# Fitting a minibinder to a bacterial killer protein

The site on this target, a bacterial plasmid maintenance system killer protein, mixes opposite charges with greasy surface. One helix carries both basic and acidic side chains alongside nonpolar ones, and hydrophobic loop residues lie nearby. A binder has to accommodate all of them within a small area.

Target sequence: MIKNFKDKETERLFKTGISKKLPSHIIKTAIRKLDMLDAAYEIKDLEIPPGNRLERLKGNLKEYYSIRINDQYRIIFKFEQGNAYDVQIIDYHK

Starting binder, 83 residues: MTKEEFDEVLEEFAEKYPSYRKLVDALKRAYREYGGKGALRAVFSLVDPELREEFVSLFVLFLKKRFGDEAEEKIALFRELLQ

The predicted pose of the binder on its target:
Amino acid sequence: MIKNFKDKETERLFKTGISKKLPSHIIKTAIRKLDMLDAAYEIKDLEIPPGNRLERLKGNLKEYYSIRINDQYRIIFKFEQGNAYDVQIIDYHK
Amino acid sequence: MTKEEFDEVLEEFAEKYPSYRKLVDALKRAYREYGGKGALRAVFSLVDPELREEFVSLFVLFLKKRFGDEAEEKIALFRELLQ
């Protein structure tokens, strides 16, 4: 279950389905990925589908996991005991 | 899982996860009209593979929450319908 968000725009999107600041082309996918994150019982539930490309981040973000929205955007979060914290959609251009 | 139970569970899922409403409605119609795993597979062949994988993953988690200890049986029956 998602317990809190790092930023207001990610929170607004999850709670209302609407975002003025996020790119319109990622909105539907972002909602679906947030729903998956909210439904997860454990981190391994997010390994499926493989397109999530679940990974643990490194360096200053080593407490965070990420799942993919598309080639440019990811959701990052902390995950403990079935709950997600500090959930944020970020621009992760590679 | 009975035809009626499958229909009810799919409707509950679509009410909780509106992003999948169109897919759920197509699956319900196909299962009602043709009653077999070929019908569901035909609907899934028209869906983007990643969306299909997301749906299956989320629906499995939904079944686990909905049925508790009985969920593994329901999941197995659902997976058979996808073949």

Every structure and binding outcome described here is a computational prediction, not a measurement. The binder meets the target mainly through its fourth helix and a loop spanning positions 17 to 20. Each mutant is made from, and compared with, the best design so far, called the baseline.

## Along the binder's fourth helix

Changing S to A at position 57 raises predicted affinity. The serine packs against target I48 and hydrogen-bonds to its backbone, while alanine keeps only the packing. A small nonpolar group that favors helices may be worth more here than the hydrogen bond. This mutant becomes the baseline.

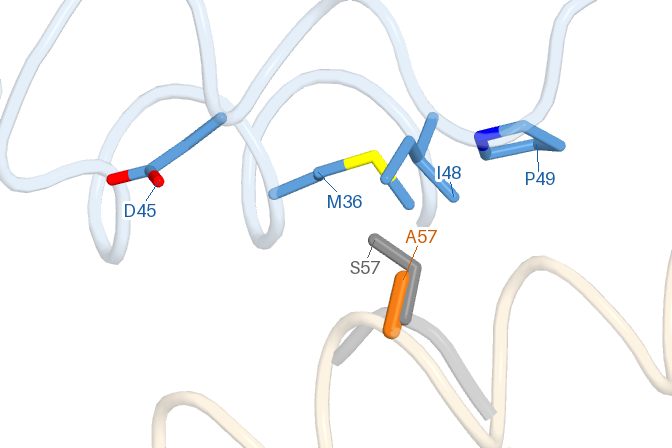
S to A at position 57 near target M36, D45, I48 and P49, with the old side chain gray, the new one orange and target residues blue. Throughout, dashed lines are the polar contacts of just the one model drawn; some don't hold up in repeat predictions, and the text doesn't count them.

With K to R at position 64, predicted affinity holds steady. Lysine rests against target Y41, whereas arginine finds no lasting partner, which suggests that this contact contributes little. K64 stays.

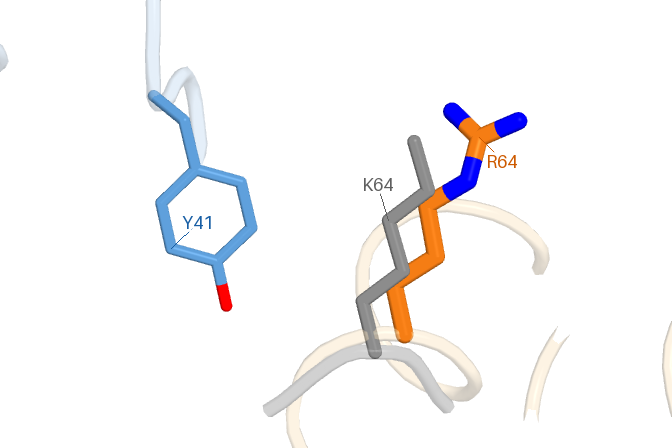
K to R at position 64, with target Y41.

E to I at position 50 also leaves predicted affinity about level. The glutamate only grazes target K33 and G51 in this baseline, and isoleucine makes no stable contact. Binder K65 now packs against target Y41, to no evident benefit, and the baseline is unchanged.

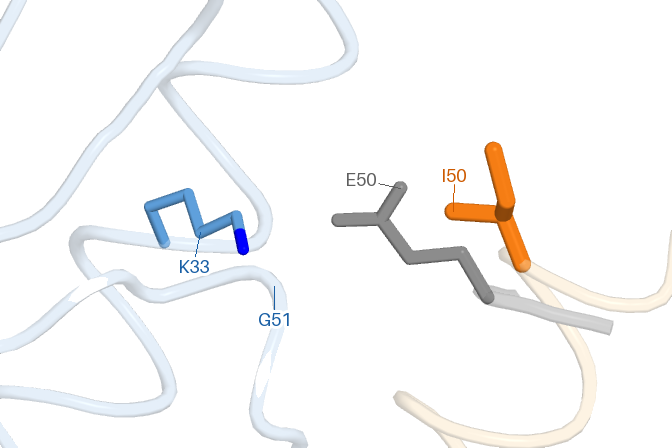
E to I at position 50, with target K33 and G51.

Predicted affinity falls with L to E at position 51. Both side chains lie against target R32, but the glutamate forms no salt bridge with it. Binder E54 gains packing on target K33, while binder S19 loses its contact with R32. Arginine has a hydrocarbon stem beneath its charged tip, and leucine probably covers that stem better, so L51 is retained.

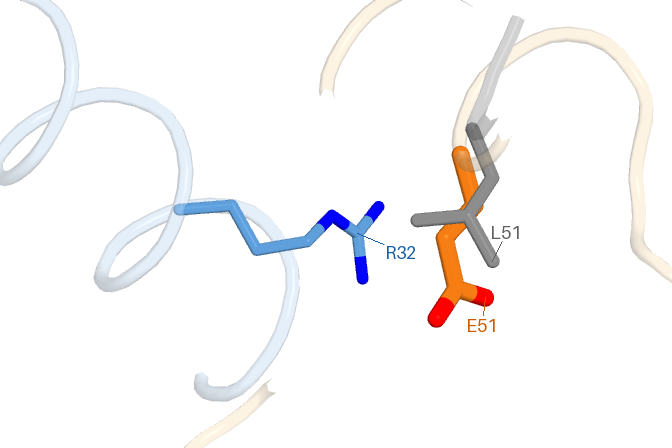
L to E at position 51, with target R32.

## Facing the target's charged helix

The next mutant combines S to I at position 19 with E to R at position 70, and predicted affinity rises. In the binder's loop, serine touches only target R32, but isoleucine reaches K28, I31 and R32, offering nonpolar surface to all three. Position 70, in the fifth helix, has no steady target contact before or after. The wider packing is the likelier explanation, though neither substitution is tested alone. Both enter the baseline.

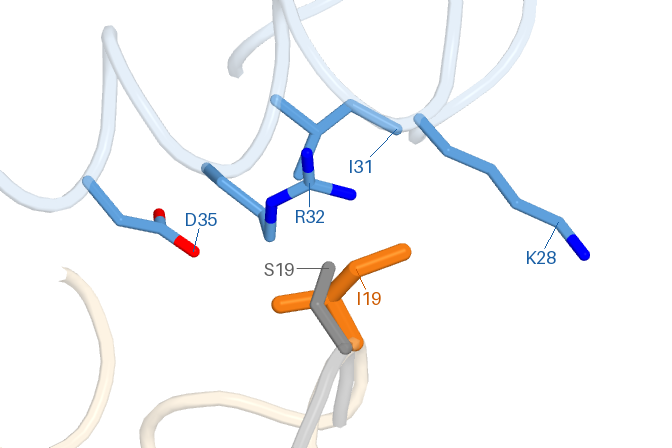
S to I at position 19, with target K28, I31, R32 and D35.

L to Y at position 58 makes predicted affinity fall sharply. Leucine, on the fourth helix, packs against target D35, but the tyrosine mutant cannot be placed on the target with confidence. Its large ring may not fit between the two helices, although there are no reliable contacts to confirm this. The substitution is dropped.

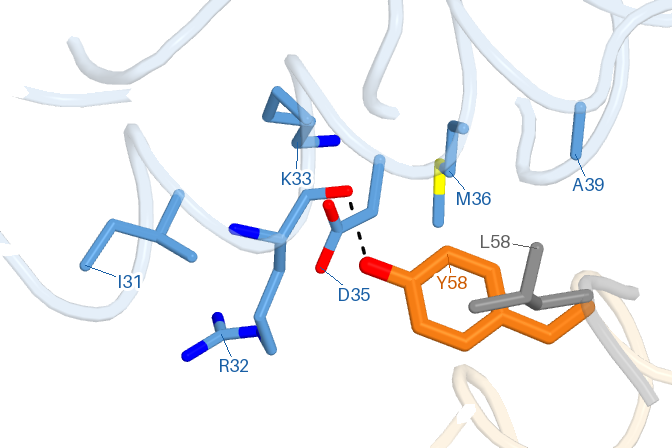
L to Y at position 58, with target I31, R32, K33, D35, M36 and A39.

For L to I at position 58, predicted affinity scarcely moves. Isoleucine keeps the contact with target D35 and adds M36 and A39, while binder Y17 gains a hydrogen bond to target D38. A similar-sized aliphatic residue seems to fit, but extra contacts need not mean an improvement. L58 remains.

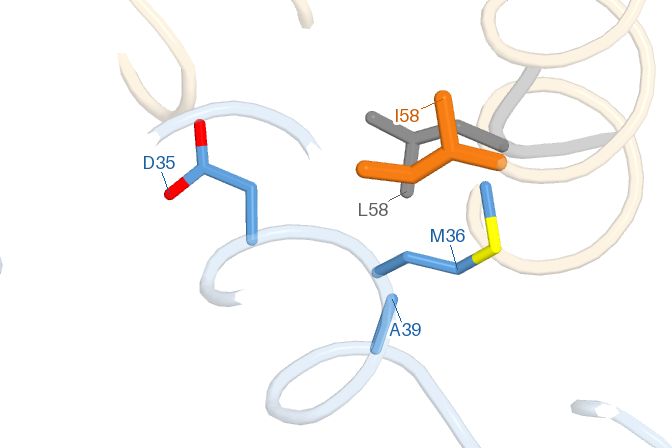
L to I at position 58, with target D35, M36 and A39.

## Around target M36 and P49

Substituting E to R at position 53 makes no real difference to predicted affinity. Either side chain packs against target P49, an uncharged partner, which may be why the charge reversal is tolerated. Contact with target M36 passes from binder E54 to binder L58. The baseline stands.

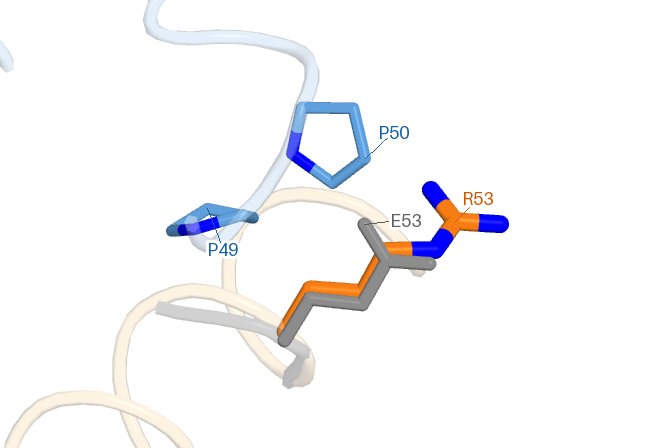
E to R at position 53, with target P49 and P50.

Pairing L to F at position 58 with K to G at position 64 brings a large fall in predicted affinity. Phenylalanine extends from target D35 to M36 and A39, and glycine gives up target Y41. Binder A57 picks up target P49, and binder K65 hydrogen-bonds to the backbone of target A39, but binder E53 and E54 lose P49 and M36 respectively. The ring may shift the helix, or glycine may loosen it; this mutant cannot separate the two, and neither is kept.

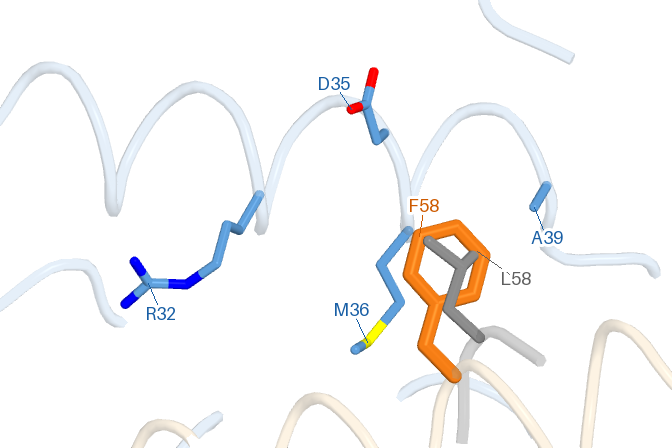
L to F at position 58, with target R32, D35, M36 and A39.

Predicted affinity rises with E to D at position 54. Both acids form salt bridges with target R32 and K33 and pack against M36, and aspartate also packs against K33. Being one methylene shorter, it may hold the same charge more snugly, with less flexibility to lose on binding. D54 joins the baseline.

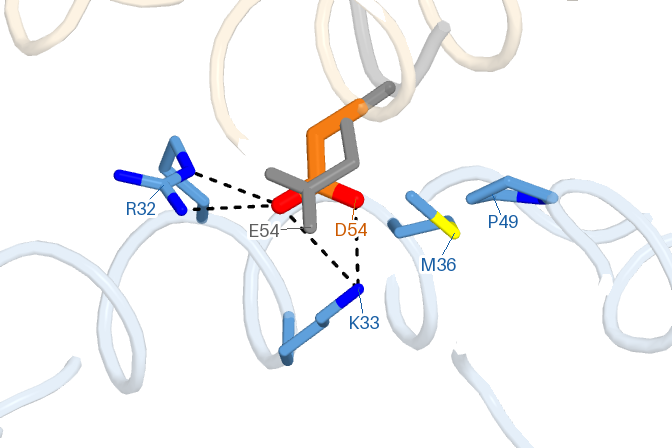
E to D at position 54, with target R32, K33, M36 and P49.

## Beside the target's basic side chains

When E to K at position 50 accompanies D to T at position 54, predicted affinity falls steeply. In the current baseline, binder E50 forms a salt bridge with target R68, and lysine puts a like charge there instead. Threonine still touches target M36 but loses the salt bridges to R32 and K33. Either substitution could be costly on such a positive surface, and both are discarded.

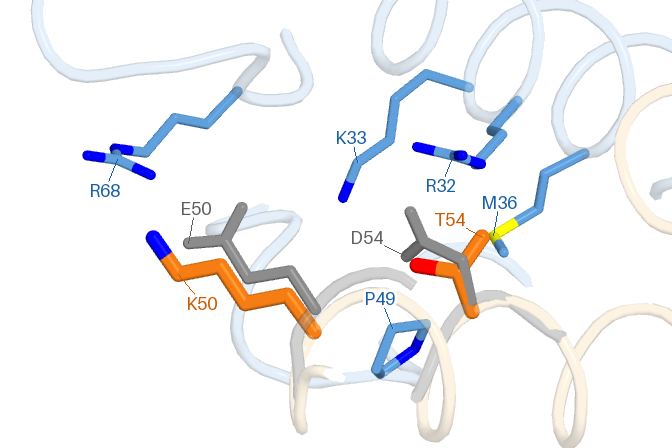
D to T at position 54 and E to K at position 50, with target R32, K33, M36, P49 and R68.

E to D at position 50 leaves predicted affinity essentially unchanged. The shorter acid loses the salt bridge to target R68 and merely brushes R32. That bridge therefore looks dispensable, which hints that the previous mutant suffers from the changes at position 54 or from added repulsion. E50 stays.

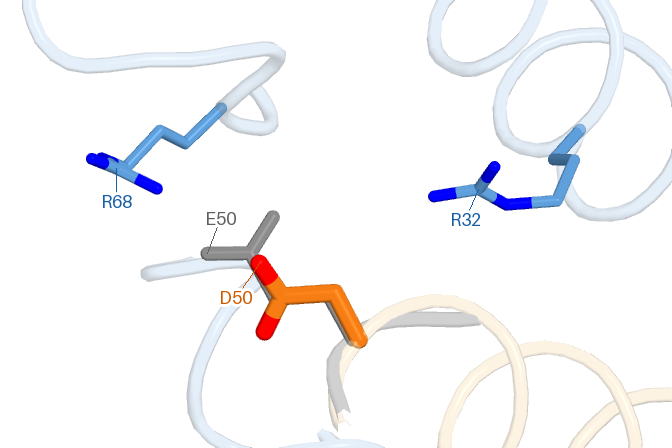
E to D at position 50, with target R32 and R68.

Little happens to predicted affinity with L to I at position 51. Isoleucine packs against target R32 as leucine does. Together with the glutamate result, this points to a preference for nonpolar character over one exact shape. The baseline keeps leucine.

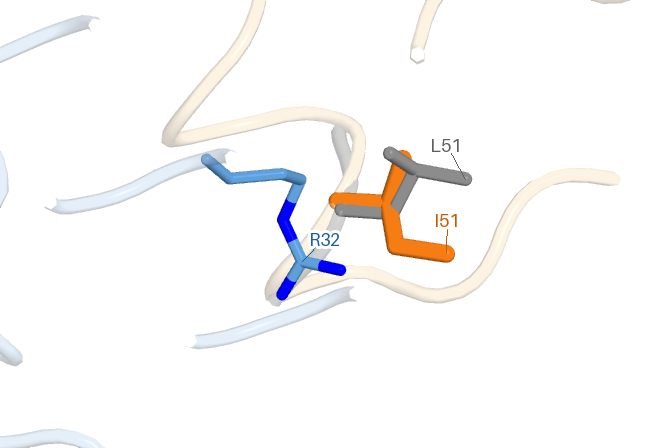
L to I at position 51, with target R32.

## The binder's loop and the helix beside it

Y to D at position 17 produces a large fall in predicted affinity. Tyrosine lays a neutral ring against target D35. Aspartate still touches that residue but brings negative charge close to it, so repulsion and the loss of the ring probably both count. Y17 is retained.

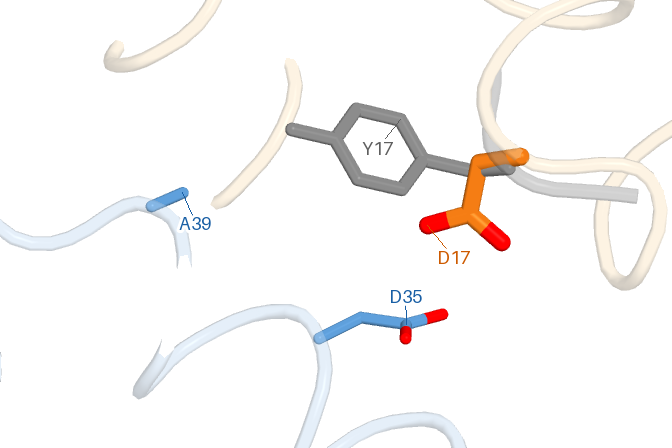
Y to D at position 17, with target D35 and A39.

Predicted affinity also falls heavily when I to E at position 19 is combined with L to F at position 58. The baseline's contacts, from I19 to target K28, I31 and R32 and from L58 to target D35, give way to a complex too uncertain to interpret. Every mutant with a ring at 58 fares badly, so the glutamate's share is unknown. Neither substitution is carried forward.

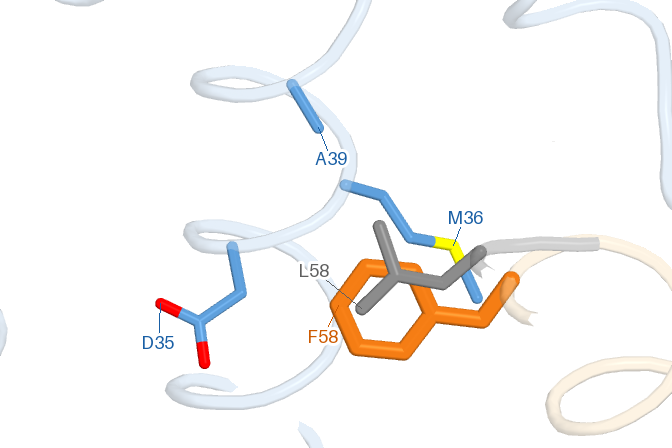
L to F at position 58, with target D35, M36 and A39.

## Across from target I48 and P49

Restoring two starting residues, D to E at position 54 and A to S at position 57, sends predicted affinity far down. Glutamate keeps both salt bridges and the contact with target M36, but trades packing on K33 for P49. Serine touches target I48, as alanine does, without regaining its hydrogen bond. These modest differences hardly explain so large a loss, though its direction agrees with the earlier single substitutions. D54 and A57 stay.

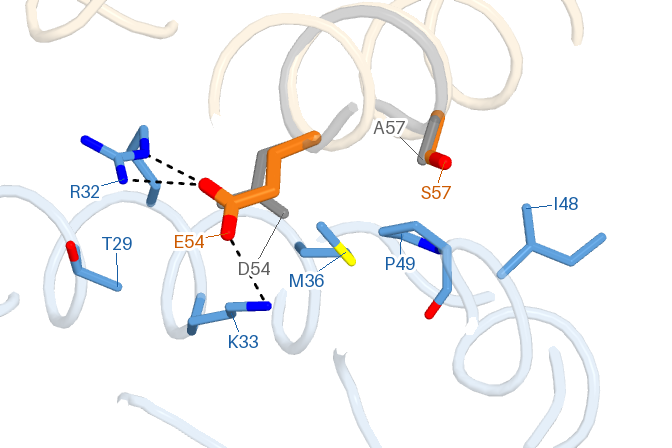
D to E at position 54 and A to S at position 57, with target T29, R32, K33, M36, I48 and P49.

With E to T at position 53, predicted affinity is much the same. Threonine packs against target P49 just as glutamate does, again suggesting an undemanding position. The baseline is unchanged.

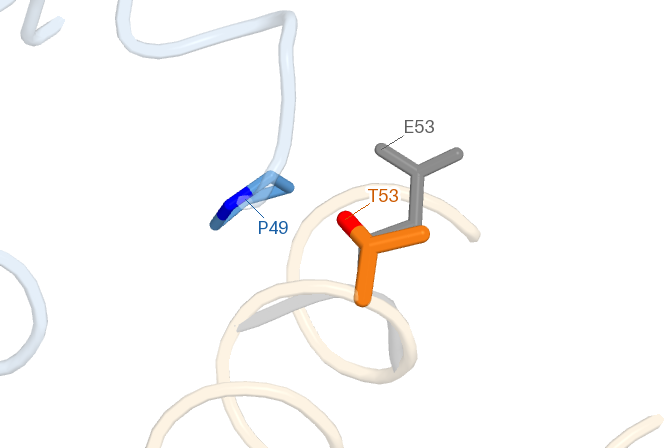
E to T at position 53, with target P49.

## What the target asks of a binder

The best design carries S to I at position 19, E to D at position 54, S to A at position 57 and E to R at position 70. Its predicted affinity is far above that of the starting binder, and its interface is modelled with confidence.

Final sequence: MTKEEFDEVLEEFAEKYPIYRKLVDALKRAYREYGGKGALRAVFSLVDPELREDFVALFVLFLKKRFGDRAEEKIALFRELLQ

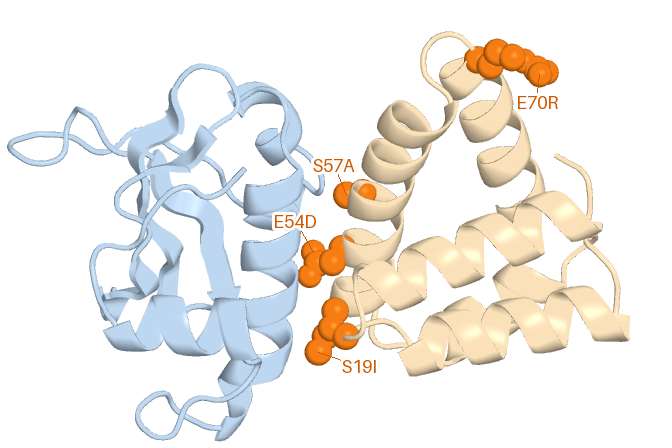
The final complex, with the target pale blue, the binder pale orange and side chains that differ from the start as orange spheres.

The predictions favor a short acid at binder position 54, bridging target R32 and K33, amid largely nonpolar packing. That means leucine or isoleucine at 51 against R32, alanine at 57 against I48, and leucine or isoleucine at 58 against D35. In the loop, they favor tyrosine at 17 against D35 and, probably, isoleucine at 19 across K28, I31 and R32. Binder Y20 and L61 also touch the target but are never varied.

Binder positions 50, 53 and 64 tolerate the single substitutions tried. The predictions argue against an acid at 17 or 51 and an aromatic ring at 58, and against removing the acid at 54 while placing a positive charge at 50.